The target was a cadherin domain of human protocadherin-10: QLHYTVQEEQEHGTFVGNIAEDLGLDITKLSARGFQTVPNSRTPYLDLNLETGVLYVNEKIDREQICKQSPSCVLHLEVFLENPLELFQVEIEVLDINDNPPSF

The starting binder was a nanobody (VHH): EVQLVESGGGLVQPGGSLTLSCAASGFISNIILDAWYRQAPGKKRELVAGVFSNGITRYMDSVKGRFTISRDNAKNSVYLQMNSLRAEDTAVYYCAALILPRPYVNEYYWGQGTLVTVSS

Structure prediction before any mutation:
Amino acid sequence: QLHYTVQEEQEHGTFVGNIAEDLGLDITKLSARGFQTVPNSRTPYLDLNLETGVLYVNEKIDREQICKQSPSCVLHLEVFLENPLELFQVEIEVLDINDNPPSF
Amino acid sequence: EVQLVESGGGLVQPGGSLTLSCAASGFISNIILDAWYRQAPGKKRELVAGVFSNGITRYMDSVKGRFTISRDNAKNSVYLQMNSLRAEDTAVYYCAALILPRPYVNEYYWGQGTLVTVSS
């Protein structure tokens, strides 16, 4: 299971993490292994570059809209691979832009 | 809370067939992946087959063409049809469901497993 953090209100393209590198995957074989997020679990705020394994901000994250009054704000996604067939869980904690990140 | 119960395991000869069933109960919403895993003695648990909410299926290479995963939404059940069984298919088979109970929060549920033995 992988864990990343990202500040809210970051612009499109802001780096979050390299999922492929952190899983020890050979980036030259990502396409052949069908590297992708699990369908229908996508969030509009994050996107995954399937050629490099880089997870990045797609739309500015509004922590209040997503997590409202929750003391912690965590997004989840799953990454799928074939040959061998594997599923990995990824958590992304969304940090408040104006204070220390909540940790609960 | 979702509970998954597998059934249909047993002893079968090489070349035979079995159908595994996984019945889900509880408050089930937004299942995004139903999957079958297996674990043979002394081996790591491995993902055998999955069916996504959009109907797309994926299989490990060694079972392609022999196993078929399917879902019956009316019965909240997932099936694994296993044909042309081989000794290496002997394992405890587990069903799993990945659900999205709230926006952007995924939960994984597991059954307790059903034993499949392929023996000549």

Residues are numbered sequentially along each chain, without an antibody numbering scheme. All structures and binding effects here were model predictions, and experiments might show otherwise.

The site on the target combined strand residues, including His76, Glu78, Phe80 and Leu87, with loop residues from Val38 to Tyr45 and at Glu82 and Leu85. The binder's CDR1 placed Ile32 against target Ser41 and Leu33 against target Leu87, while framework Leu47 met target Leu85 and Glu86. CDR2 engaged the site through Phe52, Ser53 and Arg58, and CDR3 through Leu98, Tyr104, Asn106 and Tyr108. Each mutant was built on and compared with the template, meaning the best design up to that point.

Arg58 to Met, in CDR2, was predicted to underperform the template by a wide margin. The arginine had packed against target Phe80 and Glu82 and formed a salt bridge with the latter. With methionine, the binder could not be placed reliably. Methionine kept a long, flexible chain but had no charge, which suggested that the salt bridge mattered.

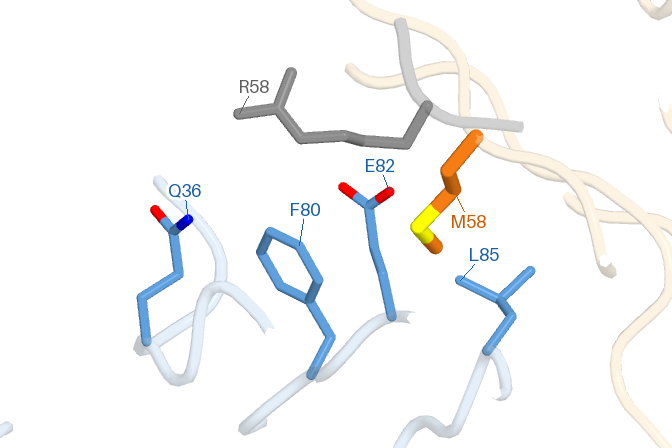
Arg58 to Met, with the old side chain gray, the new one orange, and target Gln36, Phe80, Glu82 and Leu85 blue. Each close-up shows one of several predicted models, with close polar atoms joined by dashes; some don't hold up in repeat predictions, and the text doesn't count them.

For Ser53 to His with Asn54 to Met, both in CDR2, the model expected binding to fall. Ser53 had hydrogen-bonded to target Asn40, while Asn54 only grazed target Pro39 and Asn40. The mutant's position on the target was uncertain. Larger side chains may have crowded this loop, but neither mutation could be blamed individually.

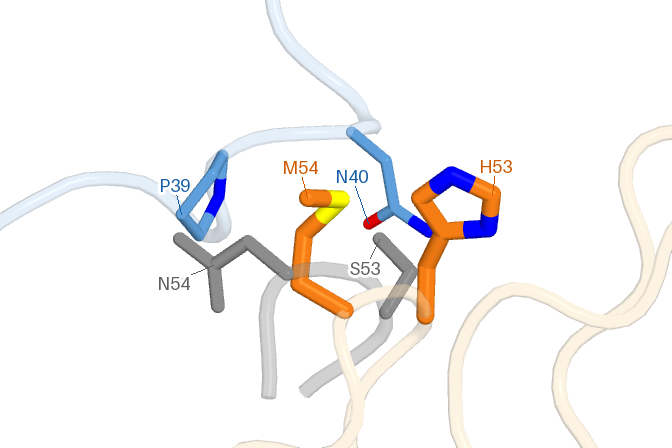
Ser53 to His and Asn54 to Met, beside target Pro39 and Asn40.

For the Arg58 to Trp mutant, the predicted strength of binding shrank sharply, and no trustworthy bound arrangement emerged. Tryptophan could in principle have packed against target Phe80, but a broad, neutral ring was apparently no substitute for a positive charge facing target Glu82.

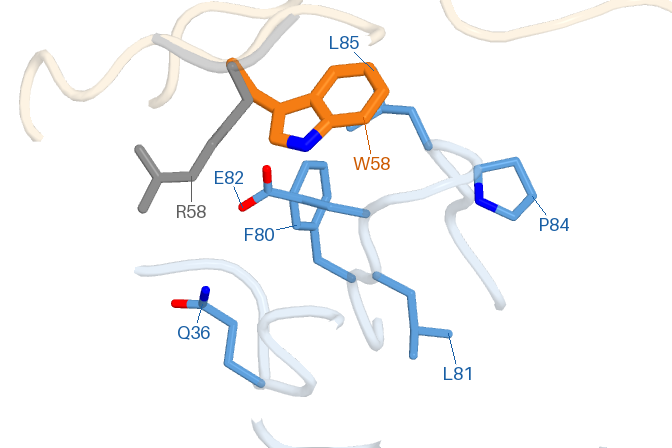
Arg58 to Trp, laid onto the template's pose near target Phe80, Glu82 and Leu85.

Ile32 to Leu, in CDR1, outperformed the template in the prediction. Isoleucine had rested on target Ser41 alone, whereas leucine reached Asn40 as well. Elsewhere, the backbone of binder Asn106 gained a hydrogen bond to target His76. Moving the side chain's branch one carbon outward probably improved its fit against the loop without adding bulk. Leu32 was carried forward.

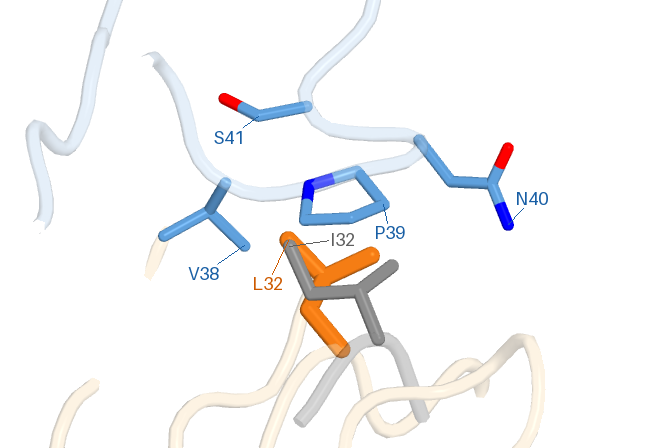
Ile32 to Leu, beside the target loop from Val38 to Ser41.

For Phe52 to Gly in CDR2 with Asn106 to Gln in CDR3, binding was expected to fall steeply. Phe52 had covered a hydrophobic patch of target Val38, Pro39 and Phe80, and Asn106 had hydrogen-bonded to target His76 and Glu78. The mutant gave no dependable complex. Stripping away the ring and lengthening the amide could each have hurt, and this pairing did not separate them.

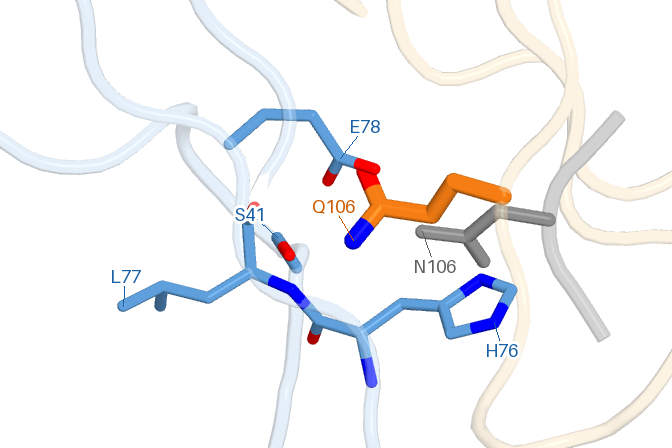
Asn106 to Gln, laid onto the template's pose near target Ser41, His76 and Glu78.

For the Tyr108 to Ser mutant, in CDR3, the computed strength of binding stayed about the same. Tyrosine had leaned on target Leu87, while serine instead hydrogen-bonded to target Gln89. The polar contact may have offset the lost packing, so the ring seemed dispensable. The template kept Tyr108.

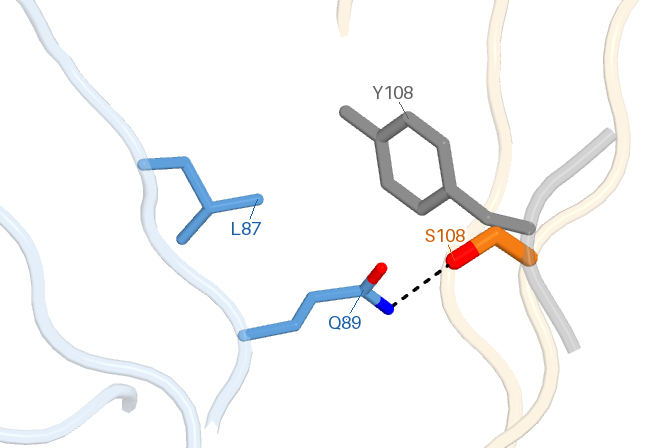
Tyr108 to Ser, with target Leu87 and Gln89.

Ser29 to Asp in CDR1, together with Tyr108 to Ile, was predicted to outperform the template. Position 29 made no lasting target contact with either side chain. Ile108 only brushed target Leu87 and Gln89, but binder Leu98 gained packing against target Val38. CDR3 may have settled differently, although the direct contacts did not explain the gain or assign it to either mutation. Both entered the template.

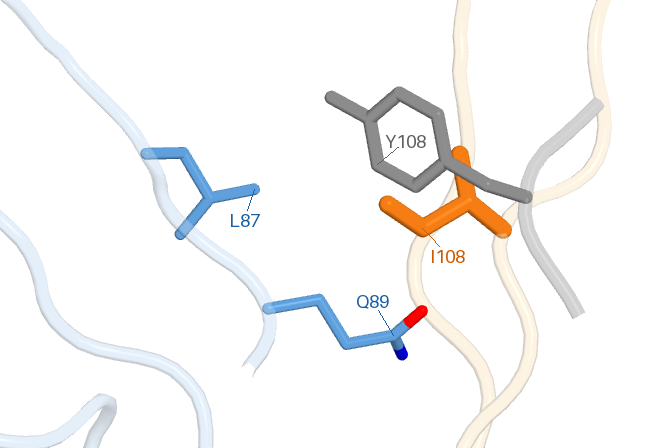
Tyr108 to Ile, with target Leu87 and Gln89.

For Asn106 to Gln alone, the model expected binding to drop sharply. Glutamine still packed against target His76 and Glu78 and hydrogen-bonded to Glu78, but the bonds from this residue's backbone to target His76 and Gln89 disappeared. Accommodating one extra methylene probably displaced the main chain, showing how even a conservative mutation could be costly.

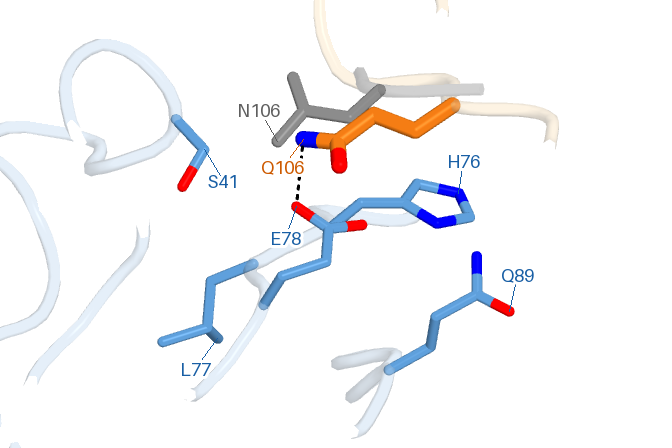
Asn106 to Gln, among target Ser41, His76, Glu78 and Gln89.

For the mutant combining Leu32 to Gly in CDR1 and Tyr104 to Asp in CDR3, predicted binding weakened greatly. Leu32 had lain against target Asn40 and Ser41. Tyr104 had packed against target Thr43, Pro44, Tyr45 and Leu75, with a backbone-to-backbone hydrogen bond to His76. Neither replacement held a steady contact, and binder Asn106 lost its bond to target His76 and its packing on Glu78. A short, charged aspartate seemed ill suited to replace the ring, though the glycine may have shared the blame.

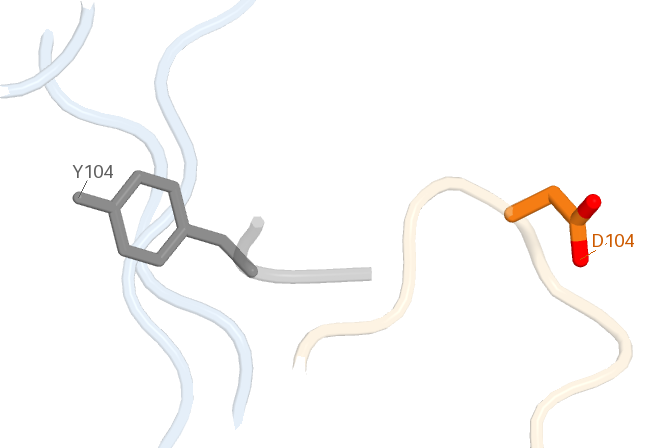
Tyr104 to Asp, with the old binder laid onto the new pose and no target residue close enough to draw.

Arg58 to Leu fell far below the template in the prediction. Here arginine had contacted target Phe80 and Leu85 besides pairing with Glu82, and without it the model found no convincing placement. Methionine, tryptophan and leucine had now all failed at this position, which argued that hydrophobic contact could not replace arginine's charge and reach.

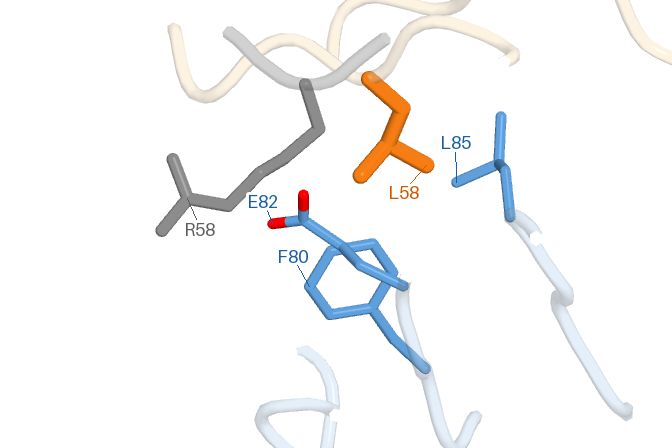
Arg58 to Leu, facing target Phe80, Glu82 and Leu85.

For Ile31 to Leu in CDR1 with Phe52 to Leu in CDR2, binding was expected to decline. Position 31 had no stable target contact before or after. Leu52 retained target Pro39 and Phe80 but no longer reached Val38, and binder Ser53 lost its hydrogen bond to target Asn40. New packing by binder Leu33 on target Phe80 and binder Tyr104 on target Ile66 apparently did not compensate.

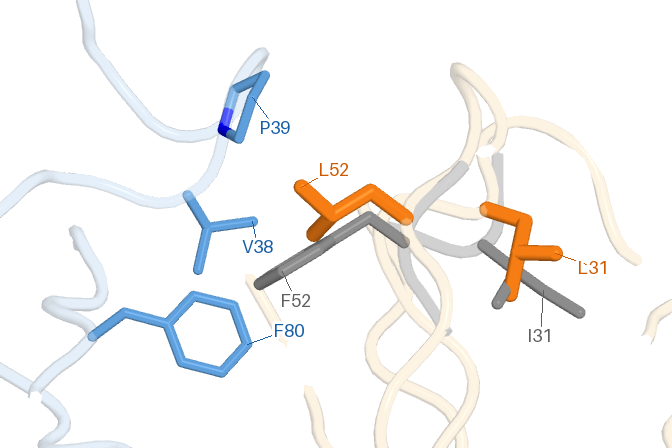
Phe52 to Leu and Ile31 to Leu, with target Val38, Pro39 and Phe80.

For the Phe52 to Met mutant, the modelled strength of binding shrank. Like leucine, methionine touched target Pro39 and Phe80 but missed Val38. Binder Leu33 gained contact with target Phe80, while binder Arg58 lost it. This single mutation suggested that the patch needed the breadth of a flat ring as well as hydrophobicity.

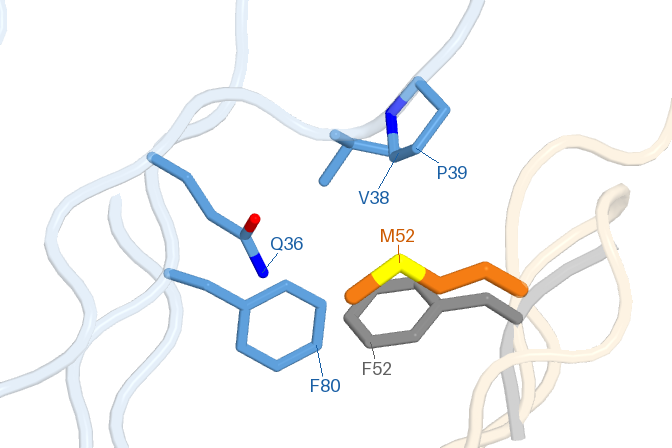
Phe52 to Met, with target Gln36, Val38, Pro39 and Phe80.

Leu98 to Phe with Asn106 to Tyr, both in CDR3, was predicted to trail the template badly. Residue 98 left target Val38 and Glu78 for Leu87. Tyr106 packed against target His76, Glu78 and Gln89 but made none of asparagine's hydrogen bonds. Binder Tyr104 also lost its backbone bond to target His76 and its contact with Pro44, and binder Leu47 lost target Glu86. The added bulk probably pushed CDR3 out of alignment with the target strand.

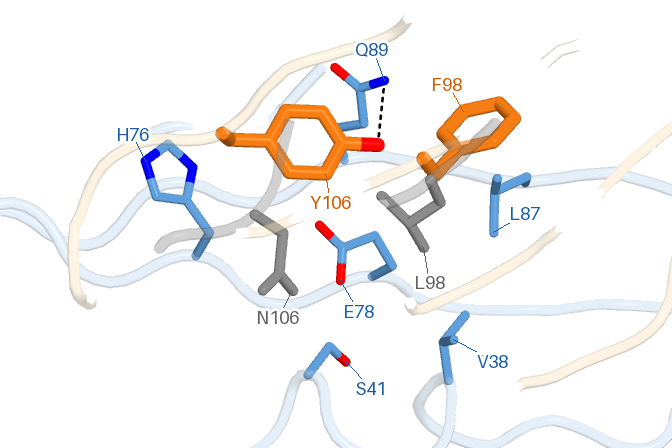
Asn106 to Tyr and Leu98 to Phe, among target Val38, His76, Glu78, Leu87 and Gln89.

For Asn106 to Asp, the model expected binding to fall. Aspartate, nearly the same shape as asparagine, kept the backbone bond to target His76 and added a side-chain bond to it. However, the bonds to target Glu78 and Gln89 were gone, and a negative charge now sat close to Glu78. Repulsion plausibly explained the loss, which was smaller than with glutamine.

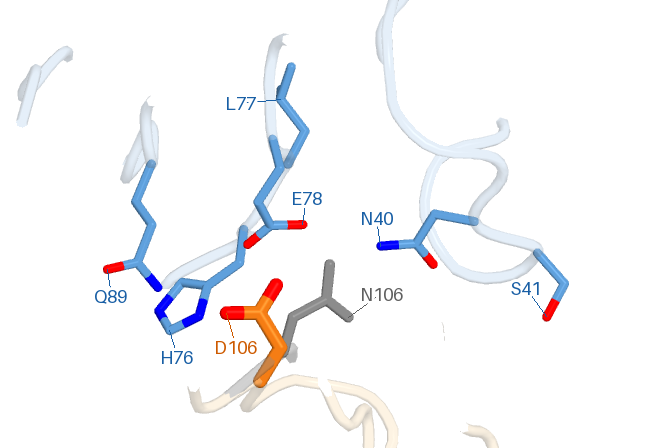
Asn106 to Asp, near target His76, Glu78 and Gln89.

For the mutant pairing Leu98 to Phe with Tyr104 to Arg, computed binding weakened severely. Leu98 had spanned target Val38 and Glu78, and Tyr104 had nestled among target Thr43, Pro44, Tyr45 and Leu75. The mutant could not be positioned with confidence. Arginine may have suited that largely nonpolar surface poorly, but Phe98 had appeared in another heavy loss and was never tested alone.

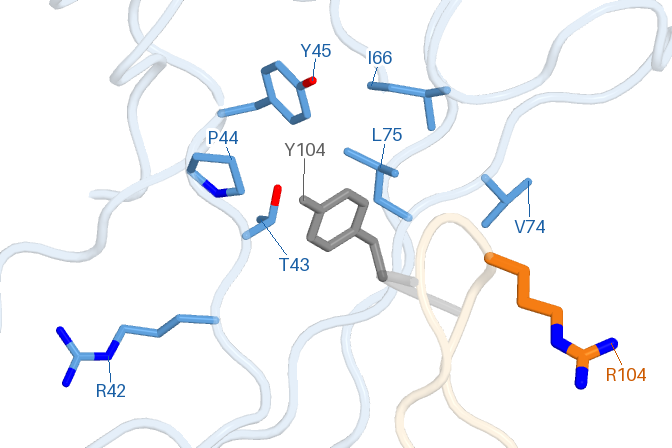
Tyr104 to Arg, laid onto the template's pose near target Thr43, Pro44, Tyr45, Ile66 and Leu75.

Leu100 to Arg, in CDR3, was predicted to outperform the template. Leucine had scarcely reached target Asn40, whereas arginine hydrogen-bonded to the backbone of target Asn40 and Ser41 and packed against Ser41. Its length and hydrogen-bond donors probably suited the loop's exposed carbonyls. Packing also appeared between binder Leu33, Met60 and Tyr104 and target Phe80, Leu85 and Ile66, respectively. Arg100 joined the template.

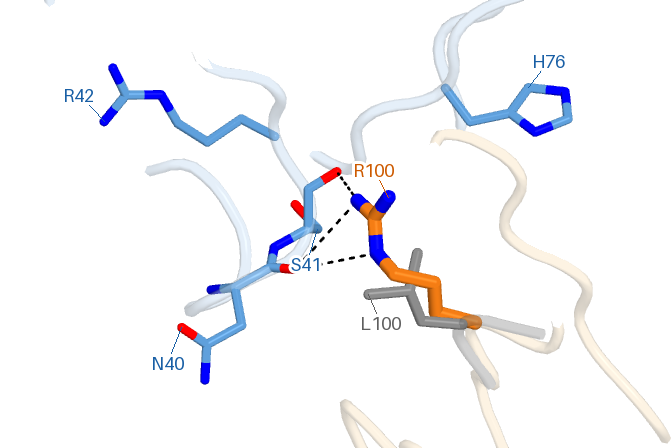
Leu100 to Arg, beside target Asn40, Ser41, Arg42 and His76.

For Ile31 to Leu with Ile108 to Thr, binding was expected to decrease. Position 31 again made no steady contact. Ile108 had packed against target Gln89 in this template, and the smaller, more polar threonine lost that contact. Binder Leu33 and Leu47 also parted from target Phe80, and binder Met60 from target Leu85. The interface seemed to loosen broadly, though an indirect effect of Leu31 could not be excluded. Neither mutation was kept.

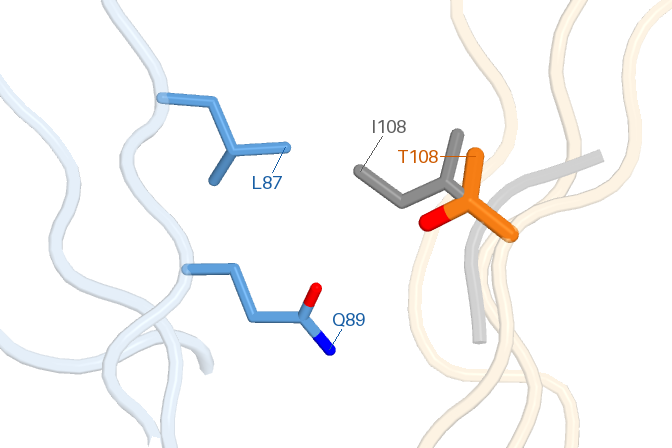
Ile108 to Thr, with target Leu87 and Gln89.

The best design overall carried Ser29 to Asp, Ile32 to Leu, Leu100 to Arg and Tyr108 to Ile. It was predicted to bind far better than the start, with a confidently modelled interface.

Its sequence was: EVQLVESGGGLVQPGGSLTLSCAASGFIDNILLDAWYRQAPGKKRELVAGVFSNGITRYMDSVKGRFTISRDNAKNSVYLQMNSLRAEDTAVYYCAALIRPRPYVNEIYWGQGTLVTVSS

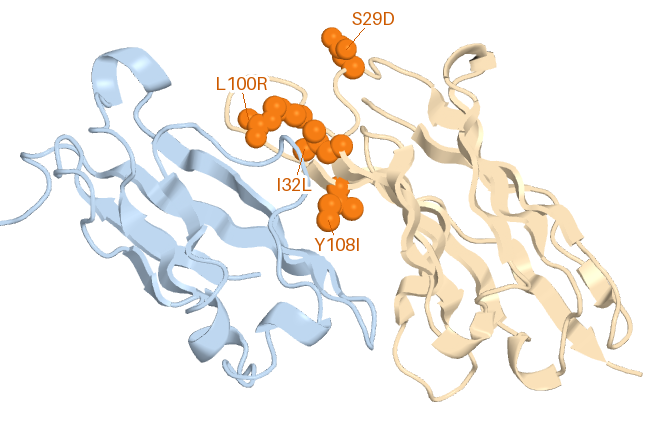
The final complex, with the target pale blue, the binder pale orange, and side chains that differ from the start as orange spheres.

Taken together, the predictions favored a binder anchored through CDR2 and CDR3. In CDR2, they preferred a positive arginine at 58 facing target Glu82 and a phenylalanine ring at 52 across target Val38, Pro39 and Phe80. In CDR3, they preferred a short, neutral asparagine at 106 beside target His76 and Glu78. The target's Asn40 and Ser41 were best met by leucine at binder position 32 and a long hydrogen-bond donor, arginine, at 100. Binder Tyr104, Leu98 and Ser53 also looked worth keeping, although each was changed only alongside another residue, while position 108 was more forgiving. The changes the predictions disfavored were neutral hydrophobic residues at 58, smaller or nonaromatic ones at 52, extra length or negative charge at 106, and those that broke the hydrogen bonds between the CDR3 backbone and target His76.